# Fitting an antibody to the helices of a bacterial protein

A phenylalanine projects from a helix of the target, in a site it shares with tryptophans, small nonpolar residues and several charged side chains. The target is 4-diphosphocytidyl-2-C-methyl-D-erythritol kinase from Actinomycetes, possibly just one domain of it, and the binder is an antibody Fv. Nothing here is measured: all structures and effects on binding are computed.

Target sequence: MSEAKNSTPSDRDVLDGTGRHPDEWFAFLDIAGASKWQHPQIVGWFATNADHLSNDWAESLAVRYEAARGMTVSE

Starting design: VH: QVQLVQSGAEVKKPGASVKVSCKASGYTFTLNPLNWMRQAPGQGLEWMGWILLFIGDPTYADKFQGRVTFTLDTSISTAYMELSRLRSDDTAVYYCARYDFKGGELKEYWGQGTLVTVSS VL: DVVMTQSPLSLPVTLGQPASISCRSSQSVQNDGGYDFLHWYLQKPGQSPQLLIYLASNRESGVPDRFSGSGSGTDFTLKISRVEAEDVGVYYCMQNLQDPYTFGQGTKLEIK

Here is the predicted structure of the unmutated complex.
């Protein structure tokens, strides 16, 4: 049933897998100007800049970033 | 080994424009911004703004708004900075810089600088 | 604008001795997540600036471990545990939390 144990990564999973805490990745997104971006661009940023990140992880982190920054969630 | 290679030195008269290029050797398309800075002779560094390479959306420091334009040509991996209505205090070395992540480690790359001299 | 103030502006050092450079910002450069958007650069004579330390305390890849950064909020320090001849140049702190991004005036490190 629930085989997707890494589909929504913990802070520790992200740290172990990418070498950086999600909040540090979010700091780099802020530097990149991501407060002006749309959801697909933020997902693409994670997929490009965080080596070997699965699409599910990139999607999950993008949603989390957007929520942390009060961005409008796209339906 | 990404390397940013800028165009050569220029001498301009007041009122003219200058266009500085910044080409990435070994360039791959990136989502990280390209920053432009300048450094007047014997002085510190001044940030001019940045451009988001994948959408071509520039941000200019207020000081340069209306005089500077950032553009890019992704087909040749080259970004441009154009500064208009030059005056003598625009004499400086102009730099492009960007960062990338390789193996989870941050690496920042700077161009070699382009000296622009504005004199009558 | 966030004003970045470095001290000292001139720093003569004997080879093998420690060096310390201070940077103070006119307002906090720390974001809501507790990360300090404060970075240190070295510009060696005749060269482009190069990043040394990012987010206050992280060394860029390839930077020797004799360089360390510390501090938070508005007060930051770059330390060199043992100065080598290759460390000569001008050191800048820079903040990029607030637009415009701003640099300190620079600290010129020389071997005396």
């Amino acid at each position: 049933m629930s085989e997707a144990k890494n589909s929504t990564p913990s802070d520790r999973d992200v740290l172990d897998g990418t070498g950086r805490h999600p909040d540090e990745w979010f700091a780099f997104l802020d530097i990149a100007g991501a407060s002006k971006w749309q959801h697909p661009q933020i997902v693409g940023w994670f997929a490009t800049n965080a080596d070997h990140l699965s699409n599910d992880w990139a999607e999950s982190l993008a949603v989390r970033y957007e929520a942390a920054r009060g961005m409008t969630v796209s339906e | 080994q990404v390397q940013l290679v800028q165009s050569g030195a220029e001498v301009k008269k007041p009122g003219a424009s200058v266009k500085v290029s910044c080409k990435a050797s070994g360039y791959t398309f990136t989502l990280n911004p390209l920053n432009w800075m300048r450094q007047a002779p014997g002085q510190g560094l001044e940030w001019m703004g940045w451009i988001l390479l994948f959408i071509g959306d520039p941000t200019y420091a207020d000081k340069f708004q209306g005089r500077v334009t950032f553009t890019l040509d992704t087909s040749i991996s080259t970004a441009y900075m154009e500064l208009s209505r030059l005056r003598s205090d625009d004499t400086a070395v102009y730099y492009c810089a960007r960062y990338d992540f390789k193996g989870g480690e941050l690496k920042e790359y700077w161009g070699q600088g382009t000296l622009v001299t504005v004199s009558s | 604008d966030v004003v970045m103030t470095q001290s000292p502006l001139s720093l003569p050092v004997t080879l093998g001795q420690p060096a310390s450079i201070s940077c103070r910002s006119s307002q906090s450069v720390q974001n809501d997540g507790g990360y300090d958007f404060l970075h240190w650069y070295l510009q060696k004579p005749g060269q482009s600036p190069q990043l040394l330390i990012y987010l206050a305390s992280n060394r860029e890849s390839g930077v020797p471990d004799r360089f360390s950064g510390s501090g938070s909020g508005t007060d930051f320090t770059l330390k060199i545990s043992r100065v080598e001849a290759e460390d000569v140049g001008v050191y800048y702190c820079m903040q990029n939390l607030q637009d415009p991004y701003t640099f300190g005036q620079g600290t010129k490190l020389e071997i005396k």

Binder residues are marked VH or VL, and unmarked residues belong to the target. Numbering is sequential along each chain and follows no antibody scheme. Each round edits the template, meaning the best design so far.

## Round 1

What comes of phenylalanine in place of VL Tyr35, a CDR-L1 residue lying against Asp23, Glu24 and Ala27?

Predicted binding is about the same, so the template stays. The ring keeps Asp23 and Glu24 but leaves Ala27. The hydroxyl appears to contribute little.

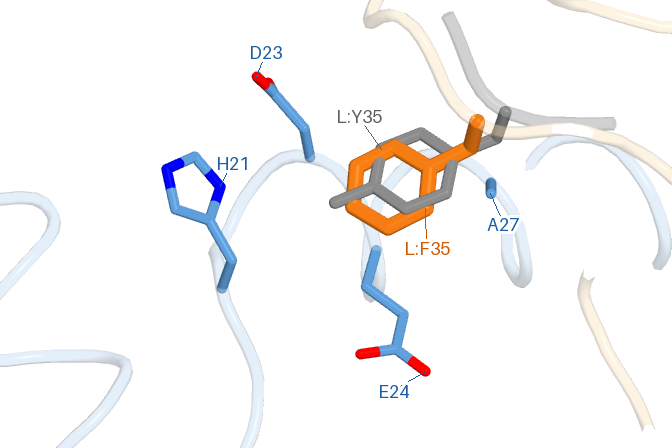
Phenylalanine (orange) in place of VL Tyr35 (gray), with the target's Asp23, Glu24 and Ala27 in blue. The close-ups each come from a single predicted structure, whose polar contacts are dashed; the description keeps to bonds found in a majority of the models.

## Round 2

VH Phe101, in CDR-H3, touches Arg20, Trp25, Phe28, Trp45 and Asn49. How does asparagine fare in its place?

The calculation strongly disfavors it, and it is dropped. No reliable bound arrangement emerges. A small polar amide is probably a poor substitute for a ring among three aromatic side chains.

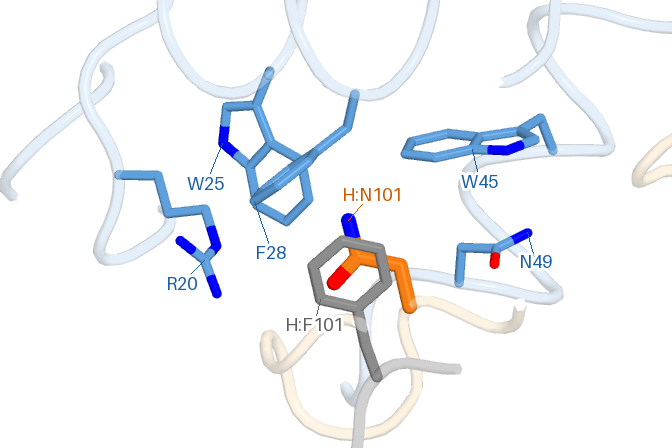
Asparagine in place of VH Phe101, with Trp25, Phe28 and Trp45.

## Round 3

VL Leu55, in CDR-L2, rests on Phe28. What does valine do in its place?

The edit is computed to be neutral and is not kept. Valine still reaches Phe28, which suggests that a shorter nonpolar side chain suffices.

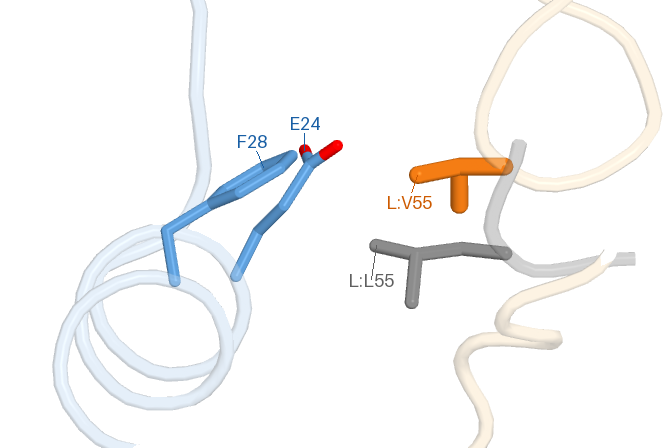
Valine in place of VL Leu55, with Glu24 and Phe28.

## Round 4

What about leucine in place of VH Phe101, whose ring meets Arg20, Trp25, Phe28, Trp45 and Asn49?

Predicted binding hardly moves, and the template is unchanged. Leucine retains every partner except Arg20. In this design, nonpolar bulk seems able to stand in for the ring.

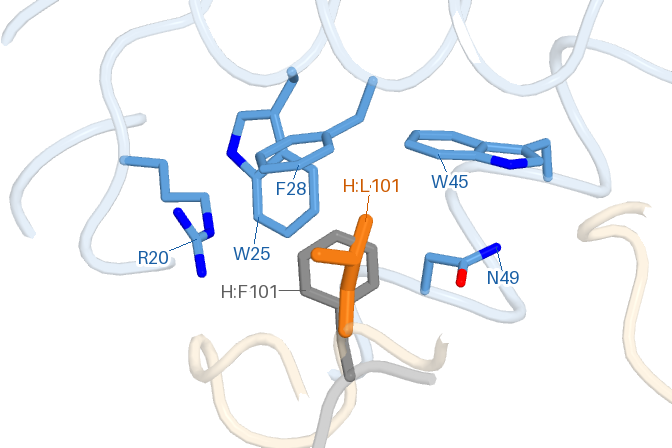
Leucine in place of VH Phe101, with Arg20, Trp25, Phe28 and Trp45.

## Round 5

VL Asn96, in CDR-L3, contacts Ile31. What is the effect of methionine in its place?

The calculation has no real preference, so asparagine remains. Methionine also contacts Ile31, while VH Phe101 loses Trp25. A greasier side chain might seem to suit isoleucine, but it finds no additional partner.

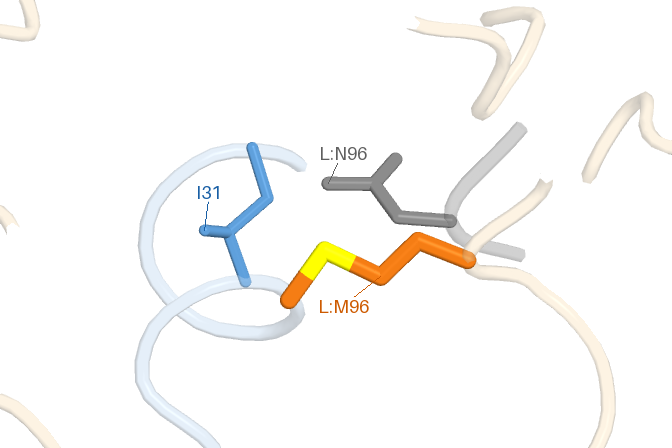
Methionine in place of VL Asn96, with Ile31.

## Round 6

What follows from aspartate in place of VH Leu106, a CDR-H3 residue that leans on Phe28?

Predicted binding is far weaker, and leucine stays. The complex cannot be modelled with confidence. The likely cost is pressing a charge, which prefers water, against an aromatic face.

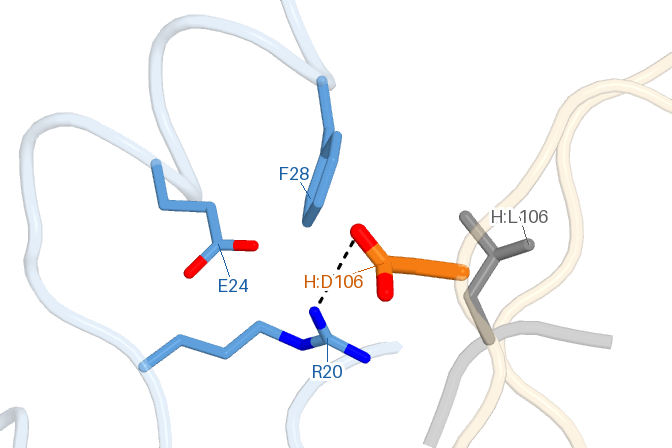
Aspartate in place of VH Leu106, with Arg20, Glu24 and Phe28.

## Round 7

VH Pro33, in CDR-H1, touches Ala32. How does leucine fare in its place?

The edit is favored by the calculation and joins the template. Leucine covers both Ala32 and Gly33. Nearby, VH Leu31 gains Trp37 and Gln41, and VH Trp50 gains Lys36, although VH Asn32 loses its hydrogen bond to Asn49. The small alanine and glycine plausibly leave room for a larger side chain, and removing proline may let the loop resettle.

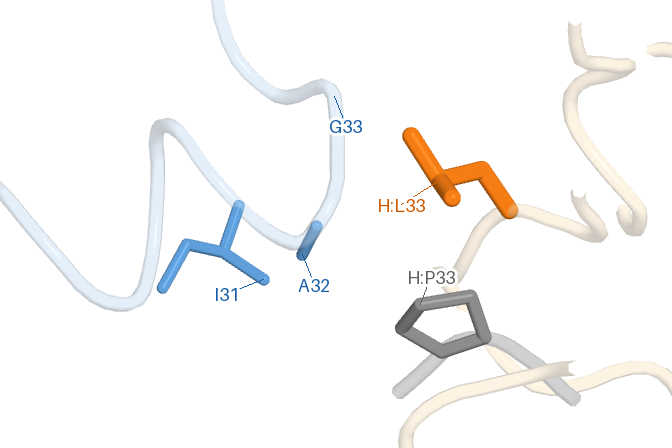
Leucine in place of VH Pro33, with Ile31, Ala32 and Gly33.

## Round 8

VL Leu55 now meets Phe28 and Ile31. What happens with glycine in its place?

This is computed to be highly unfavorable and is discarded. The binder has no dependable placement on the target. Since valine was tolerated earlier, the position probably needs some nonpolar side chain, though glycine may also loosen the loop.

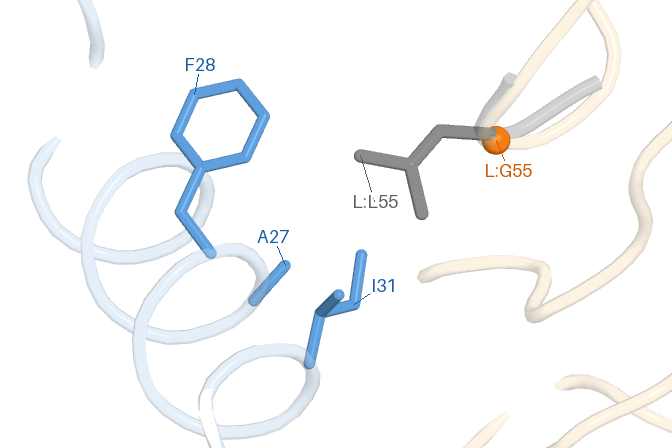
Glycine in place of VL Leu55, overlaid on the earlier design's pose, with Ala27, Phe28 and Ile31.

## Round 9

In the current template, what comes of leucine in place of VH Phe101, which touches Trp25, Phe28, Trp45 and Asn49?

Predicted binding is much weaker, so phenylalanine is retained. Leucine touches the same residues, leaving the drop unexplained by contacts. Only VH Leu33 distinguishes this variant from that of round 4, so tolerance in one loop appears to depend on another.

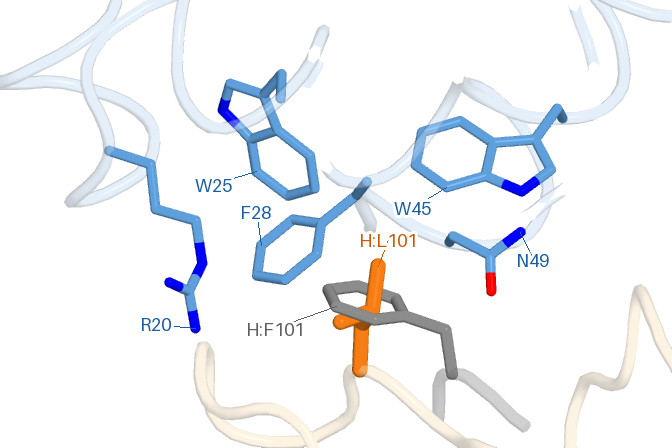
Leucine in place of VH Phe101, with Trp25, Phe28, Trp45 and Asn49.

## Round 10

What does isoleucine do in place of VL Tyr35, which now contacts Asp23 and Glu24?

It is expected to help and is carried forward. Isoleucine keeps both partners and adds Ala27, while VH Ile55 loses Trp37. A compact, branched side chain may fit this helix better than a ring. The Ala27 contact alone is a doubtful explanation, since losing it in round 1 made little difference.

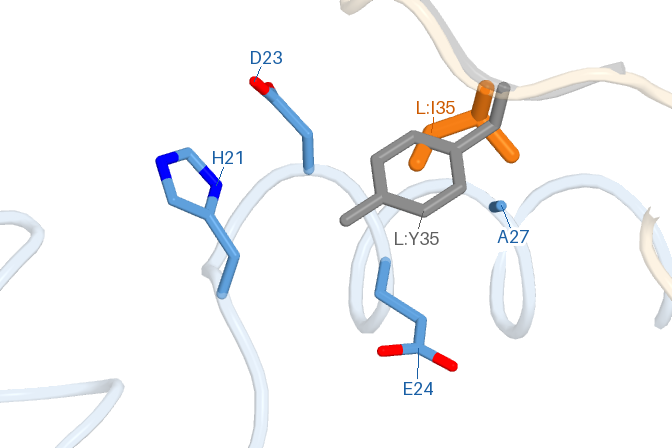
Isoleucine in place of VL Tyr35, with Asp23, Glu24 and Ala27.

## Round 11

VH Leu31, in CDR-H1, lies against Trp37 and Gln41. What about methionine in its place?

Predicted binding is essentially unchanged, and the template stands. Methionine has the same partners, so its extra reach and flexibility seem to add nothing.

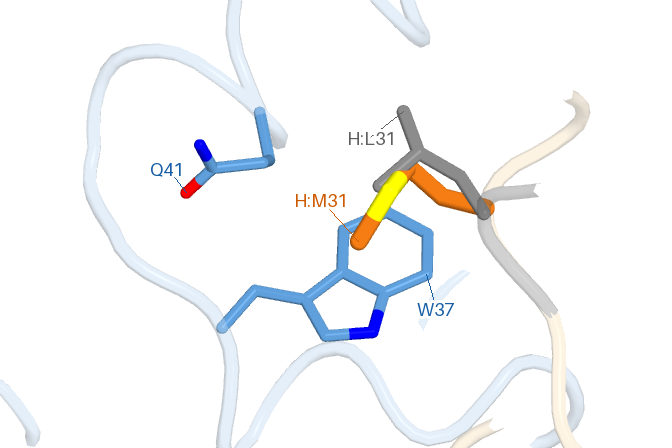
Methionine in place of VH Leu31, with Trp37 and Gln41.

## Round 12

What follows from aspartate in place of VH Asn32, a CDR-H1 residue that only grazes Ala32 and Trp37?

Predicted binding is stronger, and the edit enters the template. Aspartate settles against Ala32, and VH Leu31 gains a backbone hydrogen bond to Trp37. VH Phe101 trades Trp25 for Ile31 and Ala32, while VL Leu55 loses Ile31. No salt bridge appears, so the benefit may come from repositioning the loops.

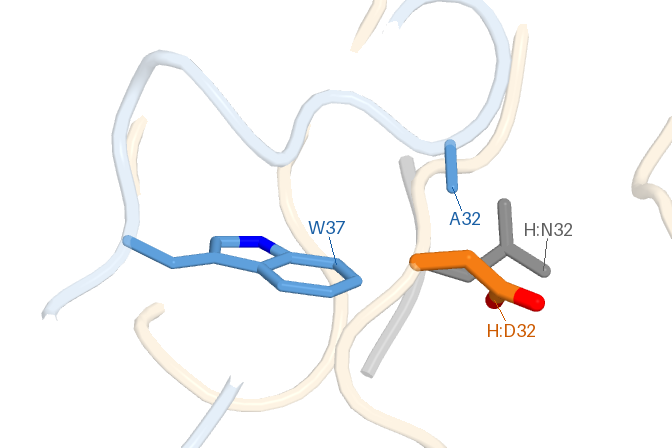
Aspartate in place of VH Asn32, with Ala32 and Trp37.

## Round 13

VH Leu52, in CDR-H2, touches Gly33 and Lys36. How does isoleucine fare in its place?

The calculation rates the two about equally, and leucine stays. Isoleucine keeps Lys36 and exchanges Gly33 for Trp37, while VH Thr59 gains a hydrogen bond to Lys36. Either nonpolar shape seems adequate.

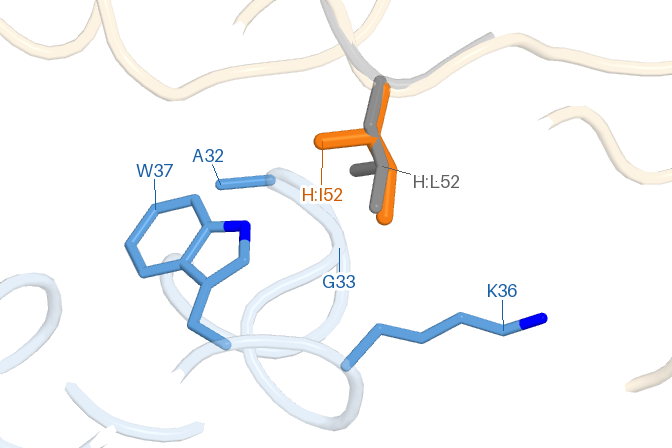
Isoleucine in place of VH Leu52, with Gly33, Lys36 and Trp37.

## Round 14

VH Leu31 contacts Trp37 and Gln41, with a backbone hydrogen bond to the former. What does phenylalanine do in its place?

It is expected neither to help nor to hurt, and is not adopted. The ring meets Trp37 and Trp45, but Gln41 and the hydrogen bond are lost. Gains and losses may cancel.

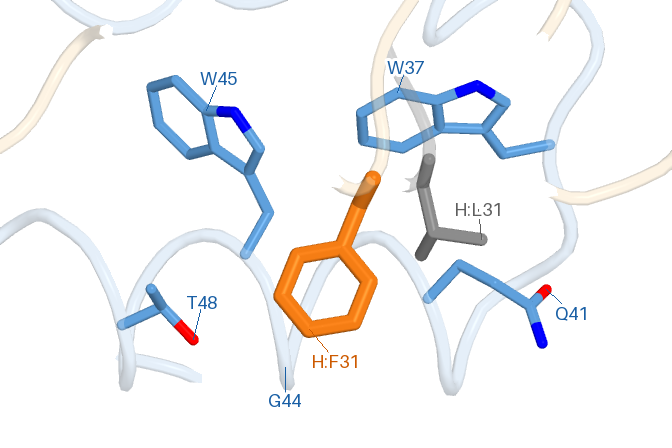
Phenylalanine in place of VH Leu31, with Trp37, Gln41 and Trp45.

## Round 15

What is the effect of proline in place of VH Asp32, which rests on Ala32?

The edit is computed to be unfavorable, so aspartate remains. Proline touches Ala32 and Trp37, and CDR-H2 gains contacts. However, VH Leu31 loses Gln41 and its hydrogen bond to Trp37, and VH Phe101 loses Ile31. Proline's rigid backbone may undo the arrangement reached in round 12.

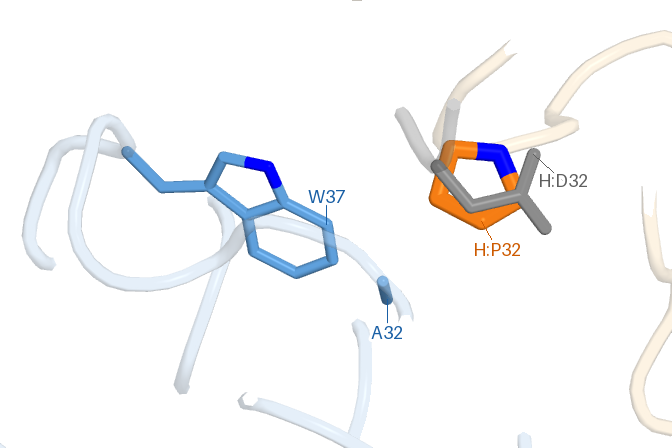
Proline in place of VH Asp32, with Ala32 and Trp37.

## Round 16

What comes of threonine in place of VH Leu52, which covers Gly33 and Lys36?

It is expected to hurt and is left out. Threonine holds only Lys36. Its CDR-H2 neighbors gain contacts, but VH Phe101 loses Ile31 and Ala32, and VH Lys102 loses a backbone hydrogen bond to Asn49. Smaller and more polar than leucine or isoleucine, threonine probably fills this space less well.

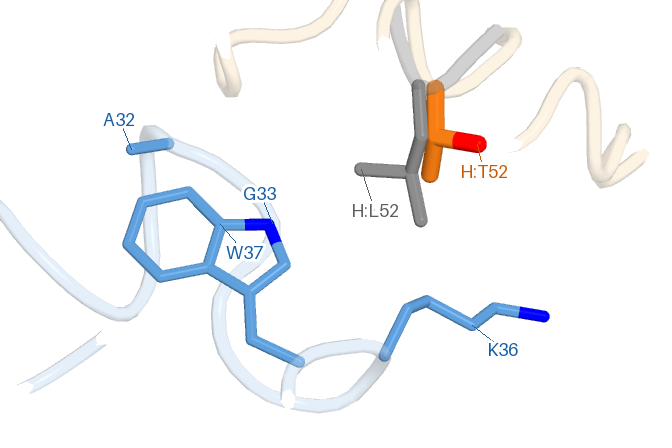
Threonine in place of VH Leu52, with Gly33, Lys36 and Trp37.

## Round 17

VL Phe37, in CDR-L1, sits against Ala27, Asp30 and Ile31. What happens with tryptophan in its place?

The edit is heavily disfavored by the calculation and is not kept. No trustworthy complex is predicted. The larger indole may not fit the space against the helix.

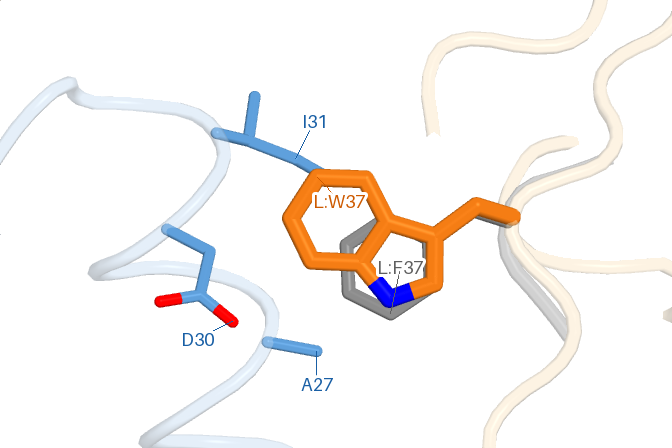
Tryptophan in place of VL Phe37, overlaid on the earlier design's pose, with Ala27, Asp30 and Ile31.

## What the target asks of a binder

The best design in the series is the template from round 12, with leucine in place of VH Pro33, aspartate in place of VH Asn32 and isoleucine in place of VL Tyr35. Its predicted binding is far stronger than the starting design's, and its interface is modelled with confidence.

Final design: VH: QVQLVQSGAEVKKPGASVKVSCKASGYTFTLDLLNWMRQAPGQGLEWMGWILLFIGDPTYADKFQGRVTFTLDTSISTAYMELSRLRSDDTAVYYCARYDFKGGELKEYWGQGTLVTVSS VL: DVVMTQSPLSLPVTLGQPASISCRSSQSVQNDGGIDFLHWYLQKPGQSPQLLIYLASNRESGVPDRFSGSGSGTDFTLKISRVEAEDVGVYYCMQNLQDPYTFGQGTKLEIK

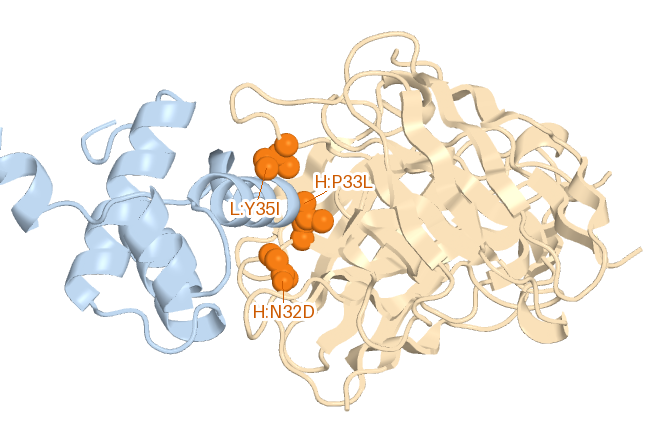
The final complex, with the target pale blue, the binder pale orange and side chains that differ from the start as orange spheres.

The predictions favor nonpolar cover for Phe28, supplied by phenylalanine at VH 101 and leucines at VH 106 and VL 55, with valine tolerated at VL 55 in the starting design. Along the same helix, they favor branched isoleucine at VL 35 and a phenylalanine-sized ring at VL 37.

Around Ala32, Gly33 and Lys36, they favor aspartate at VH 32, leucine at VH 33, and leucine or isoleucine at VH 52. VH 31 accepts several large nonpolar residues beside Trp37. Modelled hydrogen bonds complete the interface, linking the VH Leu33 backbone to Ala32, the CDR-H3 backbone to Asn49 and Arg20, and VL Tyr54 and VL Asn58 to Arg20.

The calculations argue against polar or charged replacements at VH 101 and VH 106, glycine at VL 55, tryptophan at VL 37, threonine at VH 52, and proline at VH 32 or VH 33. Leucine at VH 101 is also best avoided: it is computed to be neutral in the starting design but highly unfavorable once VH Leu33 is present.